# Edits to a minibinder against Protein Abitram

The target is Protein Abitram, from Gnathostomata.

Target sequence: MTTEPKDPVADLAPEPAVPSLVDRYFTRWYKADVKGKPCEDHCILQHSNRICVITLAGSHPVLQSGKTIKSISYQISTNCSRLQNKVSGKFKRGAQFLTELAPLCKIYCSDGEEYTISSCVRGRLMEVNENILHKPSILQEKPSTEGYIAVVLPKFEESKSITEGLLTQKEYEEVVVKRLRATTAAS

Starting binder: MSKKEKLKKKYKKELKQLKKDLENSPELARFMHKTLFGIPPDPGKSYAEEVYEFQKEIYELVLETGIDQQDAFVKIREKWKKKYAEWKKKQ

Predicted structure:
Amino acid sequence: MTTEPKDPVADLAPEPAVPSLVDRYFTRWYKADVKGKPCEDHCILQHSNRICVITLAGSHPVLQSGKTIKSISYQISTNCSRLQNKVSGKFKRGAQFLTELAPLCKIYCSDGEEYTISSCVRGRLMEVNENILHKPSILQEKPSTEGYIAVVLPKFEESKSITEGLLTQKEYEEVVVKRLRATTAAS
Amino acid sequence: MSKKEKLKKKYKKELKQLKKDLENSPELARFMHKTLFGIPPDPGKSYAEEVYEFQKEIYELVLETGIDQQDAFVKIREKWKKKYAEWKKKQ
């Protein structure tokens, strides 16, 4: 029994999702192959107010079937923890400033793989999601909502330029399709 | 209809939709509260109530002053954070 491929993209692409309630209030931006690591993709949810929520894109290896997270750590190095971001009442003098490639957390998987999650957005670190430390599986179950990584506030004057190195939803979909076509052609 | 009146009508429609979405999705309400504010909710108020009130204050400031919505967000967020800091001092 053979099915003729009419449009390989349509056959391999997931069914188009009905827009989630999150998409009513946030714009999705993407960074593919972060730090040159294949398929380590991030999704940045940008609110109309320019706050950016850092999440994993669906193609990220951590989100694939069979991957089990052992632990997550916001301790980046001996002297740097994203949990020590001081925003309590004493102004933001202790708030950490992030470059685009600044690490946010490390994810340790049961198979021995480690993943470092970078910001991809230049700005002030406003919040990290401590809930994923206590229940790492929520990062995999709800990566775009309850499983977010961090919240970053770009400088006001940089709010338009922060997306210059990022892909739109449509551009990212083209990246995913190209990966699938390359895999299909090699088979 | 004037430019301001058109914007007010647009904001009224958006707030109505927001209220409905927040009532129908506690997950959305928690997510928006945590990511937009960075402070705990006021005792006695739900996440949904605070997200709605926050957005309403932003729209009111835009309508009153004509400033950009991003600038209004920054100002209203700082206002809410100051109120929380003062409340925390009284604890």
């Amino acid at each position: 029994m053979t099915t003729e491929p009419k449009d390989p993209v349509a056959d391999l692409a997931p069914e188009p999702a009905v827009p989630s309630l999150v998409d009513r209030y946030f714009t999705r931006w993407y960074k593919a192959d972060v730090k040159g690591k294949p398929c380590e993709d991030h999704c940045i949810l940008q609110h109309s107010n320019r706050i950016c929520v850092i999440t994993l894109a669906g193609s990220h290896p951590v989100l694939q079937s069979g991957k089990t997270i052992k632990s997550i750590s916001y301790q980046i190095s001996t002297n740097c923890s994203r949990l020590q971001n001081k925003v309590s009442g004493k102004f933001k003098r202790g708030a950490q400033f992030l470059t685009e490639l600044a690490p946010l957390c490390k994810i340790y998987c049961s198979d021995g793989e480690e993943y470092t999650i970078s910001s991809c957005v230049r700005g002030r670190l406003m919040e990290v999601n401590e809930n994923i430390l206590h229940k790492p599986s929520i990062l995999q179950e709800k990566p775009s909502t309850e499983g977010y990584i961090a919240v970053v506030l770009p400088k006001f004057e940089e709010s338009k330029s922060i997306t210059e190195g990022l892909l739109t939803q449509k551009e990212y979909e083209e990246v995913v399709v190209k990966r699938l076509r390359a895999t299909t052609a090699a088979s | 209809m004037s430019k301001k009146e058109k914007l007010k009508k647009k904001y009224k429609k958006e707030l109505k939709q927001l209220k409905k979405d927040l009532e129908n999705s506690p997950e959305l309400a928690r997510f928006m509260h945590k990511t937009l504010f960075g402070i705990p909710p006021d005792p006695g108020k739900s996440y949904a109530e605070e997200v709605y009130e926050f957005q309403k204050e932003i729209y009111e400031l835009v309508l009153e002053t004509g400033i950009d919505q991003q600038d209004a967000f920054v100002k209203i967020r700082e206002k809410w954070k100051k109120k929380y800091a003062e409340w925390k001092k009284k604890q």

Every structure and every change in binding described here is a computed prediction, and none has been measured.

## Round 1: K34N

K34N, in the binder's second helix, is predicted to bind better and becomes the parent sequence. The lysine lies against target Y148 and forms a salt bridge with target E127. Asparagine keeps only the Y148 contact, while binder K81 picks up a bridge to E127 and binder L36 loses touch with target H47. Possibly E127 is better served from elsewhere in the binder, leaving no need for a long, flexible cation here.

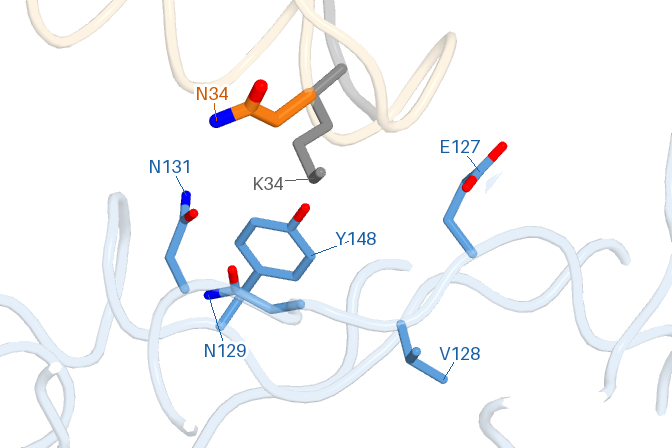
K34N, with the old side chain in gray, the new one in orange, and target residues including E127 and Y148 in blue. Here and below, any dashes link polar atoms that lie close in one sampled model; only those that persist from model to model count as bonds in the text.

## Round 2: F73Y

F73Y, in helix 4, leaves predicted binding about the same and is not kept. Either ring rests against target N49 and I51, so the site appears to tolerate the hydroxyl without rewarding it. Binder L36 gains contact with target H47 and I51, to no evident benefit.

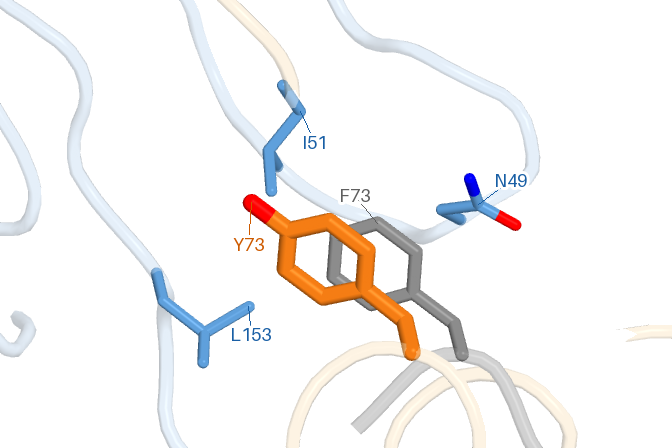
F73Y beside target N49, I51 and L153.

## Round 3: D21Y

With D21Y, in helix 1, the design is predicted to bind far worse. The aspartate sits against target L21, R24 and Y25, forming a salt bridge with R24 and a hydrogen bond with Y25. The tyrosine variant cannot be placed reliably on the target, so its contacts are unknown. A bulky, neutral ring is probably a poor substitute for a compact carboxylate that satisfies both polar partners.

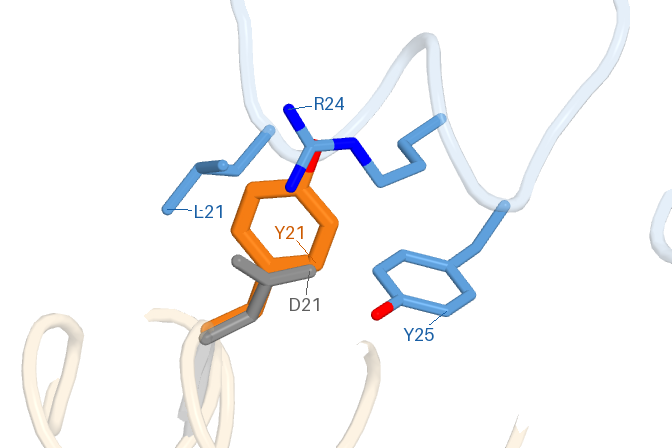
D21Y laid onto the parent's pose, with target L21, R24 and Y25.

## Round 4: F31V and K82N

Together, F31V in helix 2 and K82N in helix 4 give much worse predicted binding. Binder F31 reaches into a largely hydrophobic patch formed by target V22, F26, L45, V53, T145 and Y148, whereas valine meets only target T145 and E146. Binder position 82 has no lasting contact with the target in either form. The vacated patch is the likelier cause, though neither edit is tested alone.

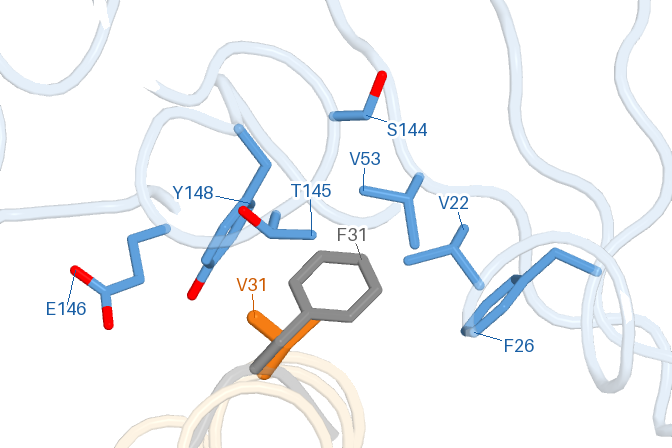
F31V among target V22, F26, V53, T145, E146 and Y148.

## Round 5: E27S

The E27S variant is predicted to bind worse. This helix 2 glutamate forms a salt bridge with target K142, although it also lies near the like charge of target E146. Serine only grazes target V18 and E146. Losing the bridge seems to cost more than relieving the repulsion gains.

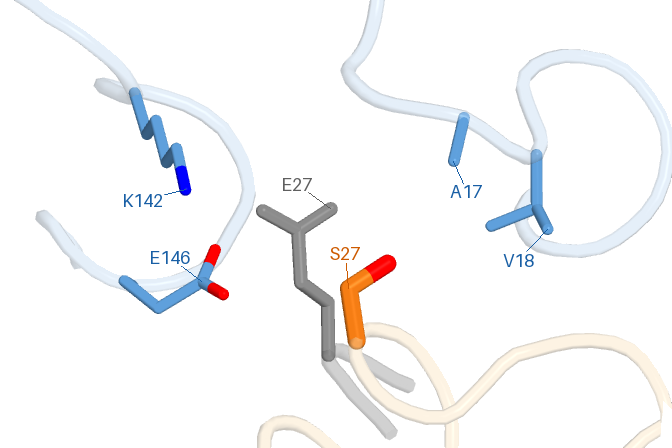
E27S with target A17, V18, K142 and E146.

## Round 6: F73V

Predicted binding is far worse with F73V. Valine still touches target N49 and I51, but contacts slip in helix 2: binder F31 loses target V53 and Y148, and binder N34 also loses Y148. A new hydrogen bond from binder Q70 to the backbone of target F156 does not compensate. The larger ring may help seat the binder as a whole.

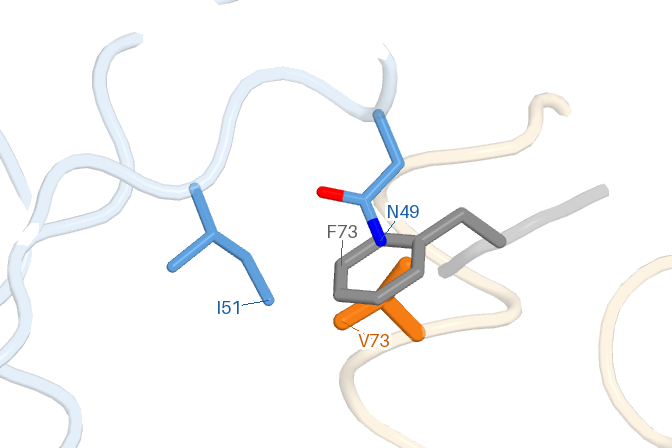
F73V next to target N49 and I51.

## Round 7: F73I

F73I is also predicted to bind far worse than the parent sequence. Isoleucine keeps the contact with target N49 but loses target I51. With tyrosine tolerated and both beta-branched residues costly, the site appears to need the reach and flat face of an aromatic ring, beyond simple hydrophobicity.

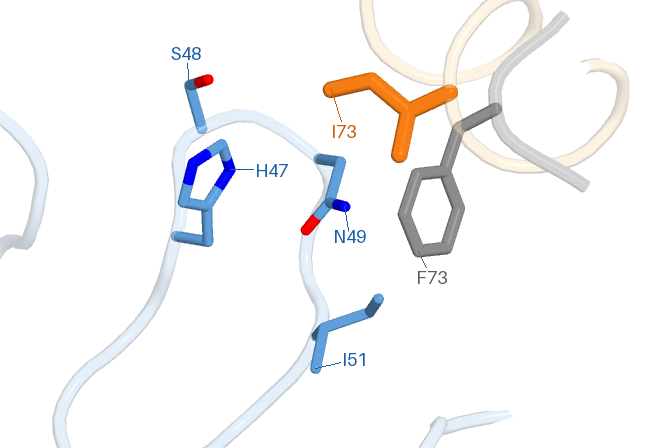
F73I with target H47, S48, N49 and I51.

## Round 8: L18Y and D21T

Combining L18Y and D21T in helix 1 yields a design predicted to bind much worse. In the parent sequence, binder L18 leans on target Y25, while binder D21 makes its polar links to target R24 and Y25. The variant has no dependable modelled position, so new contacts cannot be read. Loss of the carboxylate would fit round 3, but the effect of L18Y cannot be separated out.

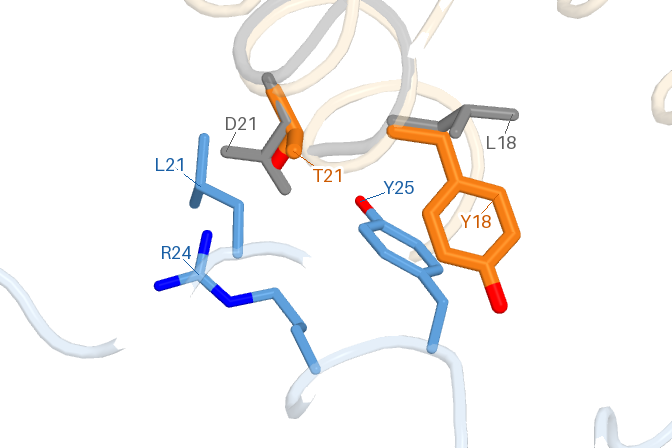
L18Y and D21T laid onto the parent's pose, with target L21, R24 and Y25.

## Round 9: T35V

T35V makes no appreciable difference to predicted binding, and threonine stays. Both residues fit against target V53, Y148 and V151 from helix 2. Valine has nearly the same shape, with a methyl in place of the hydroxyl, which suggests that shape matters more than polarity here.

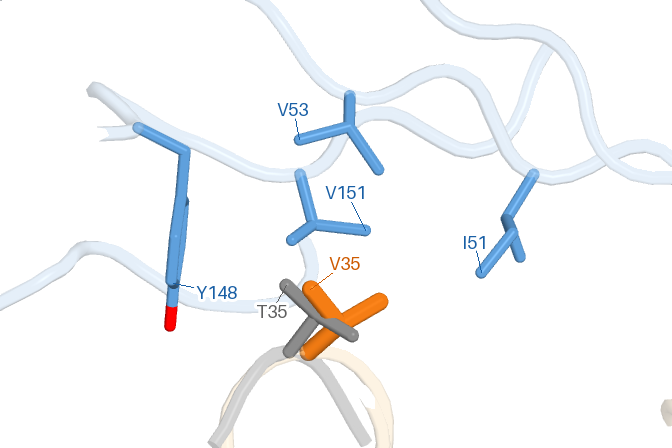
T35V among target I51, V53, Y148 and V151.

## Round 10: R30K

With R30K, in helix 2, the binder is predicted to bind worse. Arginine and lysine each form a salt bridge with target E146, so the contacts do not explain the drop. Arginine's broad guanidinium group may simply pair with the carboxylate in a more favorable geometry.

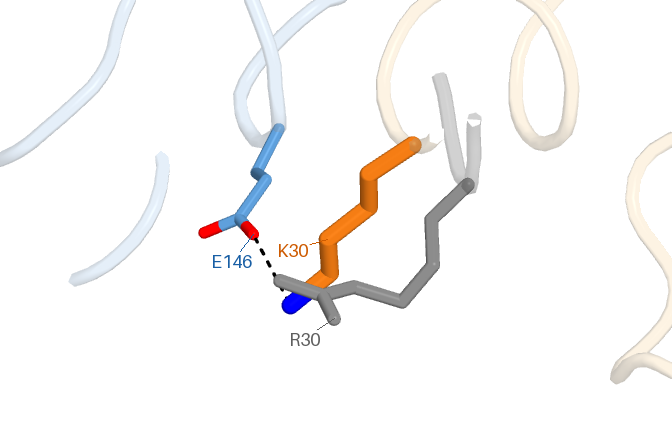
R30K opposite target E146.

## Round 11: R77A and E78R

The helix 4 pair R77A and E78R is predicted to bind far worse. Binder R77 lies along target M126 and forms a salt bridge with target E127, and alanine does neither. At binder position 78, a faint contact with target G89 gives way to arginine lying against target K90. The lost bridge is a plausible cause, as is bringing positive charges together, and this round cannot tell them apart.

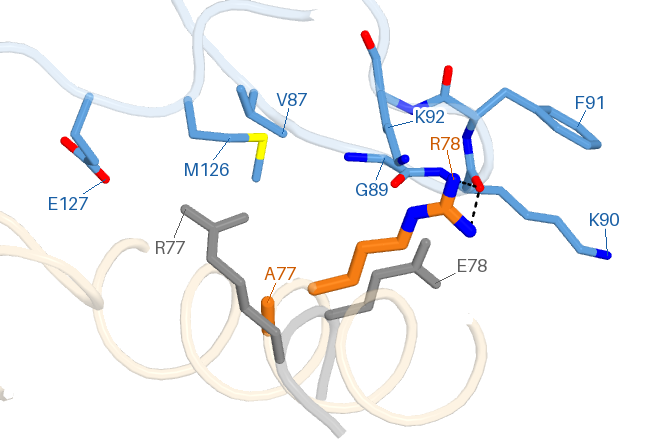
R77A and E78R with target residues including G89, K90, M126 and E127.

## Round 12: M32W

M32W, in helix 2, worsens predicted binding. Tryptophan retains methionine's contacts with target Y25 and F26 and adds target H47, but binder Q17 comes away from target R24. The large indole may disturb the neighboring helix 1, so a side chain that touches more of the target need not be a better one.

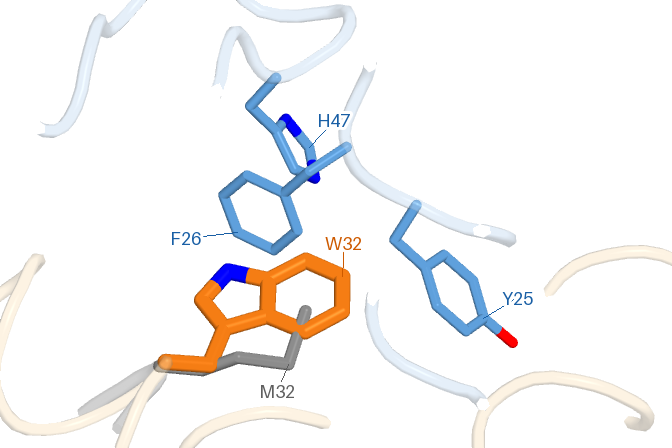
M32W beside target Y25, F26 and H47.

## Round 13: D21L

D21L is predicted to bind far worse, and the binder shifts on the target. The new leucine meets target F26 and T145, abandoning the aspartate's links to target R24 and Y25. Binder Q17, L28 and F31 lose target R24, Y25 and V53, respectively, while binder L28 finds target F26 and binder M32 finds target H47. Leucine branches like aspartate but has no charge or side-chain hydrogen bonding, which suggests that those polar links hold the binder in register.

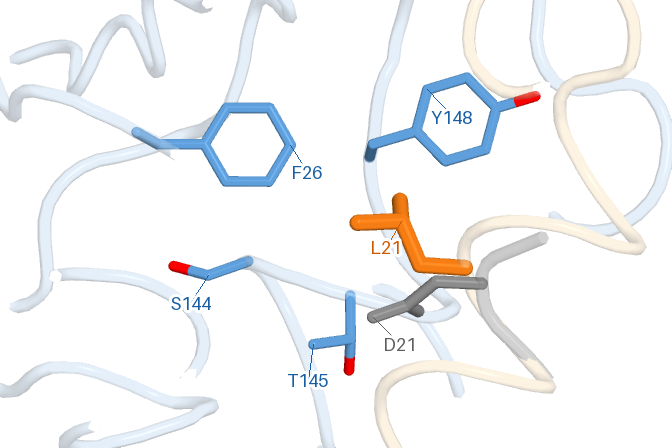
D21L with the old binder laid onto the new pose, near target F26, S144, T145 and Y148.

## Round 14: F37I

F37I, in helix 2, is predicted to bind better and joins K34N in the parent sequence. Both side chains merely brush target E127, so direct contact does not account for the gain. Elsewhere, binder E27 gains contact with target T145 and binder L36 with target H47. The smaller residue may let the helix settle differently, although the same L36 contact brings no benefit in round 2.

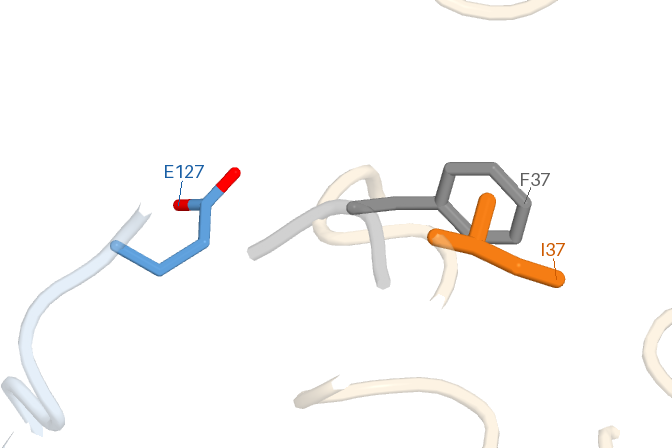
F37I near target E127.

## Round 15: D42L

The D42L variant is predicted to bind about as well as the parent sequence and is not adopted. Neither residue at this loop position engages the target consistently, which fits the result. Binder R77 gains some packing with target E127, while binder E27 loses its packing with target K142 and T145.

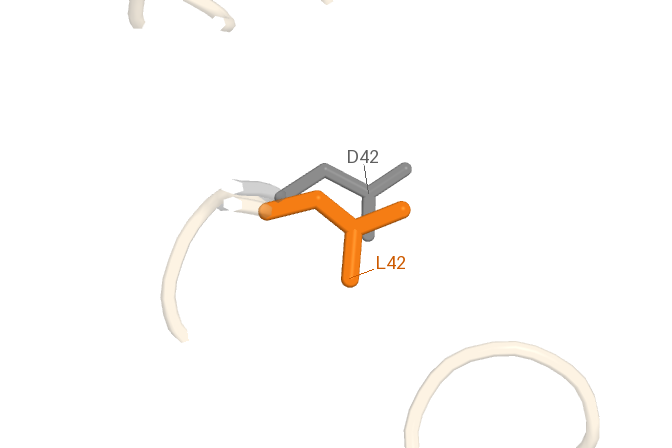
D42L, with no target residue close enough to be drawn.

## Round 16: F31H

F31H leads to much worse predicted binding. Histidine keeps target F26 and T145 but loses target L45, V53 and Y148, and the salt bridge from binder E27 to target K142 also disappears. A smaller, more polar ring is probably ill suited to this hydrophobic patch. As a single edit, this supports the suspicion in round 4 that F31 matters.

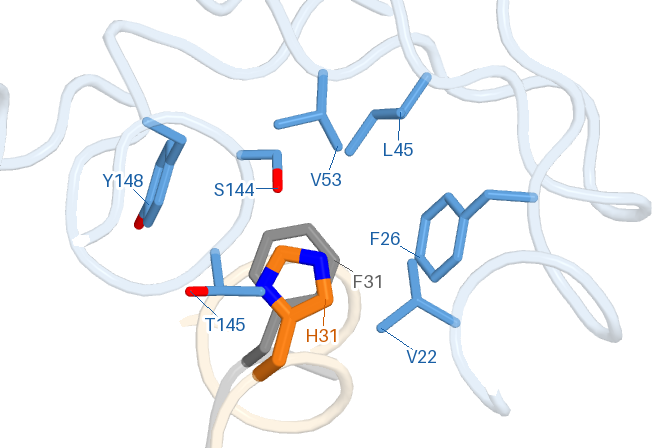
F31H among target residues including F26, L45, V53, T145 and Y148.

## Round 17: D68P

Predicted binding is essentially unchanged by D68P, so the parent sequence stands. The aspartate, in the loop before helix 4, only skims target F156, and proline makes no persistent contact. Binder Q70 gains contact with target N49. The loop appears to accept proline's rigidity without profiting from it.

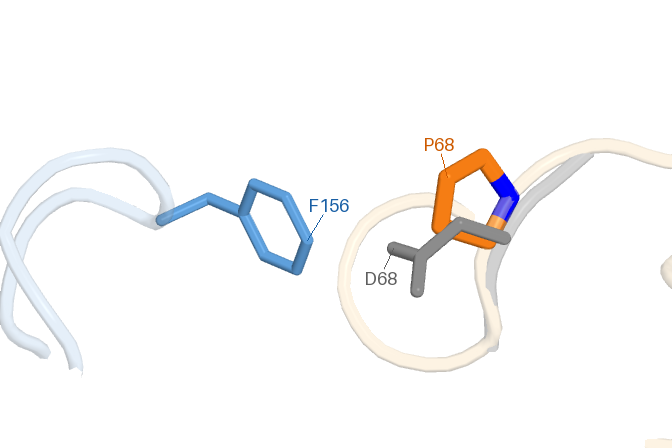
D68P near target F156.

## Round 18: D42L and D71Q

With D42L and D71Q together, the design is predicted to bind better, and both edits are kept. Binder position 42 remains away from the target. In helix 4, D71 has no stable partner on the target, whereas Q71 rests against target F156. New hydrogen bonds join binder Q70 to target S159 and the backbone of binder Q17 to target Y25, and binder Q69 meets target S48.

Since D42L alone is neutral on the same parent sequence, D71Q probably supplies the gain, though the edits could cooperate. A longer, uncharged side chain should lie against an aromatic ring more readily than a carboxylate does.

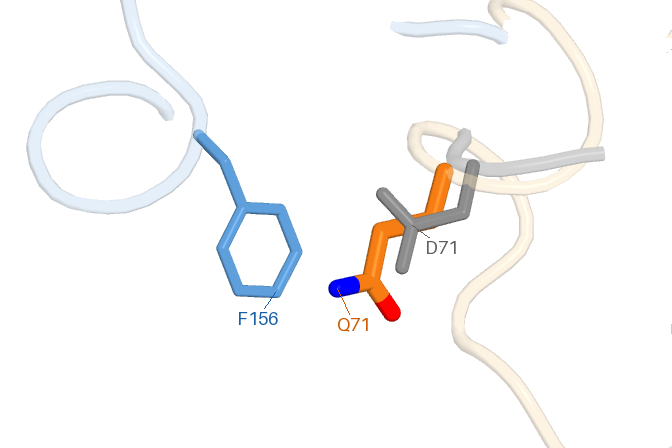
D71Q beside target F156.

## What this target wants from a binder

The best design overall comes from round 18 and carries K34N, F37I, D42L and D71Q. It is predicted to bind far better than the start, and its interface is modelled with confidence.

Final binder: MSKKEKLKKKYKKELKQLKKDLENSPELARFMHNTLIGIPPLPGKSYAEEVYEFQKEIYELVLETGIDQQQAFVKIREKWKKKYAEWKKKQ

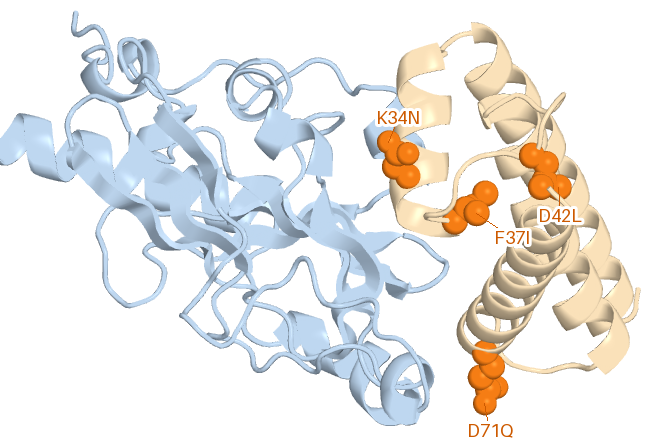
The final complex, with the target in pale blue, the binder in pale orange, and side chains that differ from the start as orange spheres.

The predictions favor an interface anchored by binder positions 21, 31 and 73. Position 21 calls for aspartate to pair with target R24 and Y25. Position 31 calls for phenylalanine in the hydrophobic patch around target F26, V53 and Y148. Position 73 calls for an aromatic ring, phenylalanine or tyrosine, against target N49 and I51.

Around these anchors, the predictions favor complementary charges: binder E27 for target K142, arginine over lysine at binder position 30 for target E146, and probably binder R77 for target E127, though that residue is changed only as part of a pair. They also prefer asparagine to lysine at binder position 34, isoleucine to phenylalanine at 37 and, alongside L42, glutamine at 71 against target F156. Threonine and valine serve about equally at binder position 35, and loop positions 42 and 68 are indifferent to the single edits tried.

On this computed evidence, the binder edits to avoid are bulky or nonpolar replacements for D21, smaller or more polar residues at 31, beta-branched residues at 73, tryptophan at 32, and those that remove the salt bridges made by E27 and R77.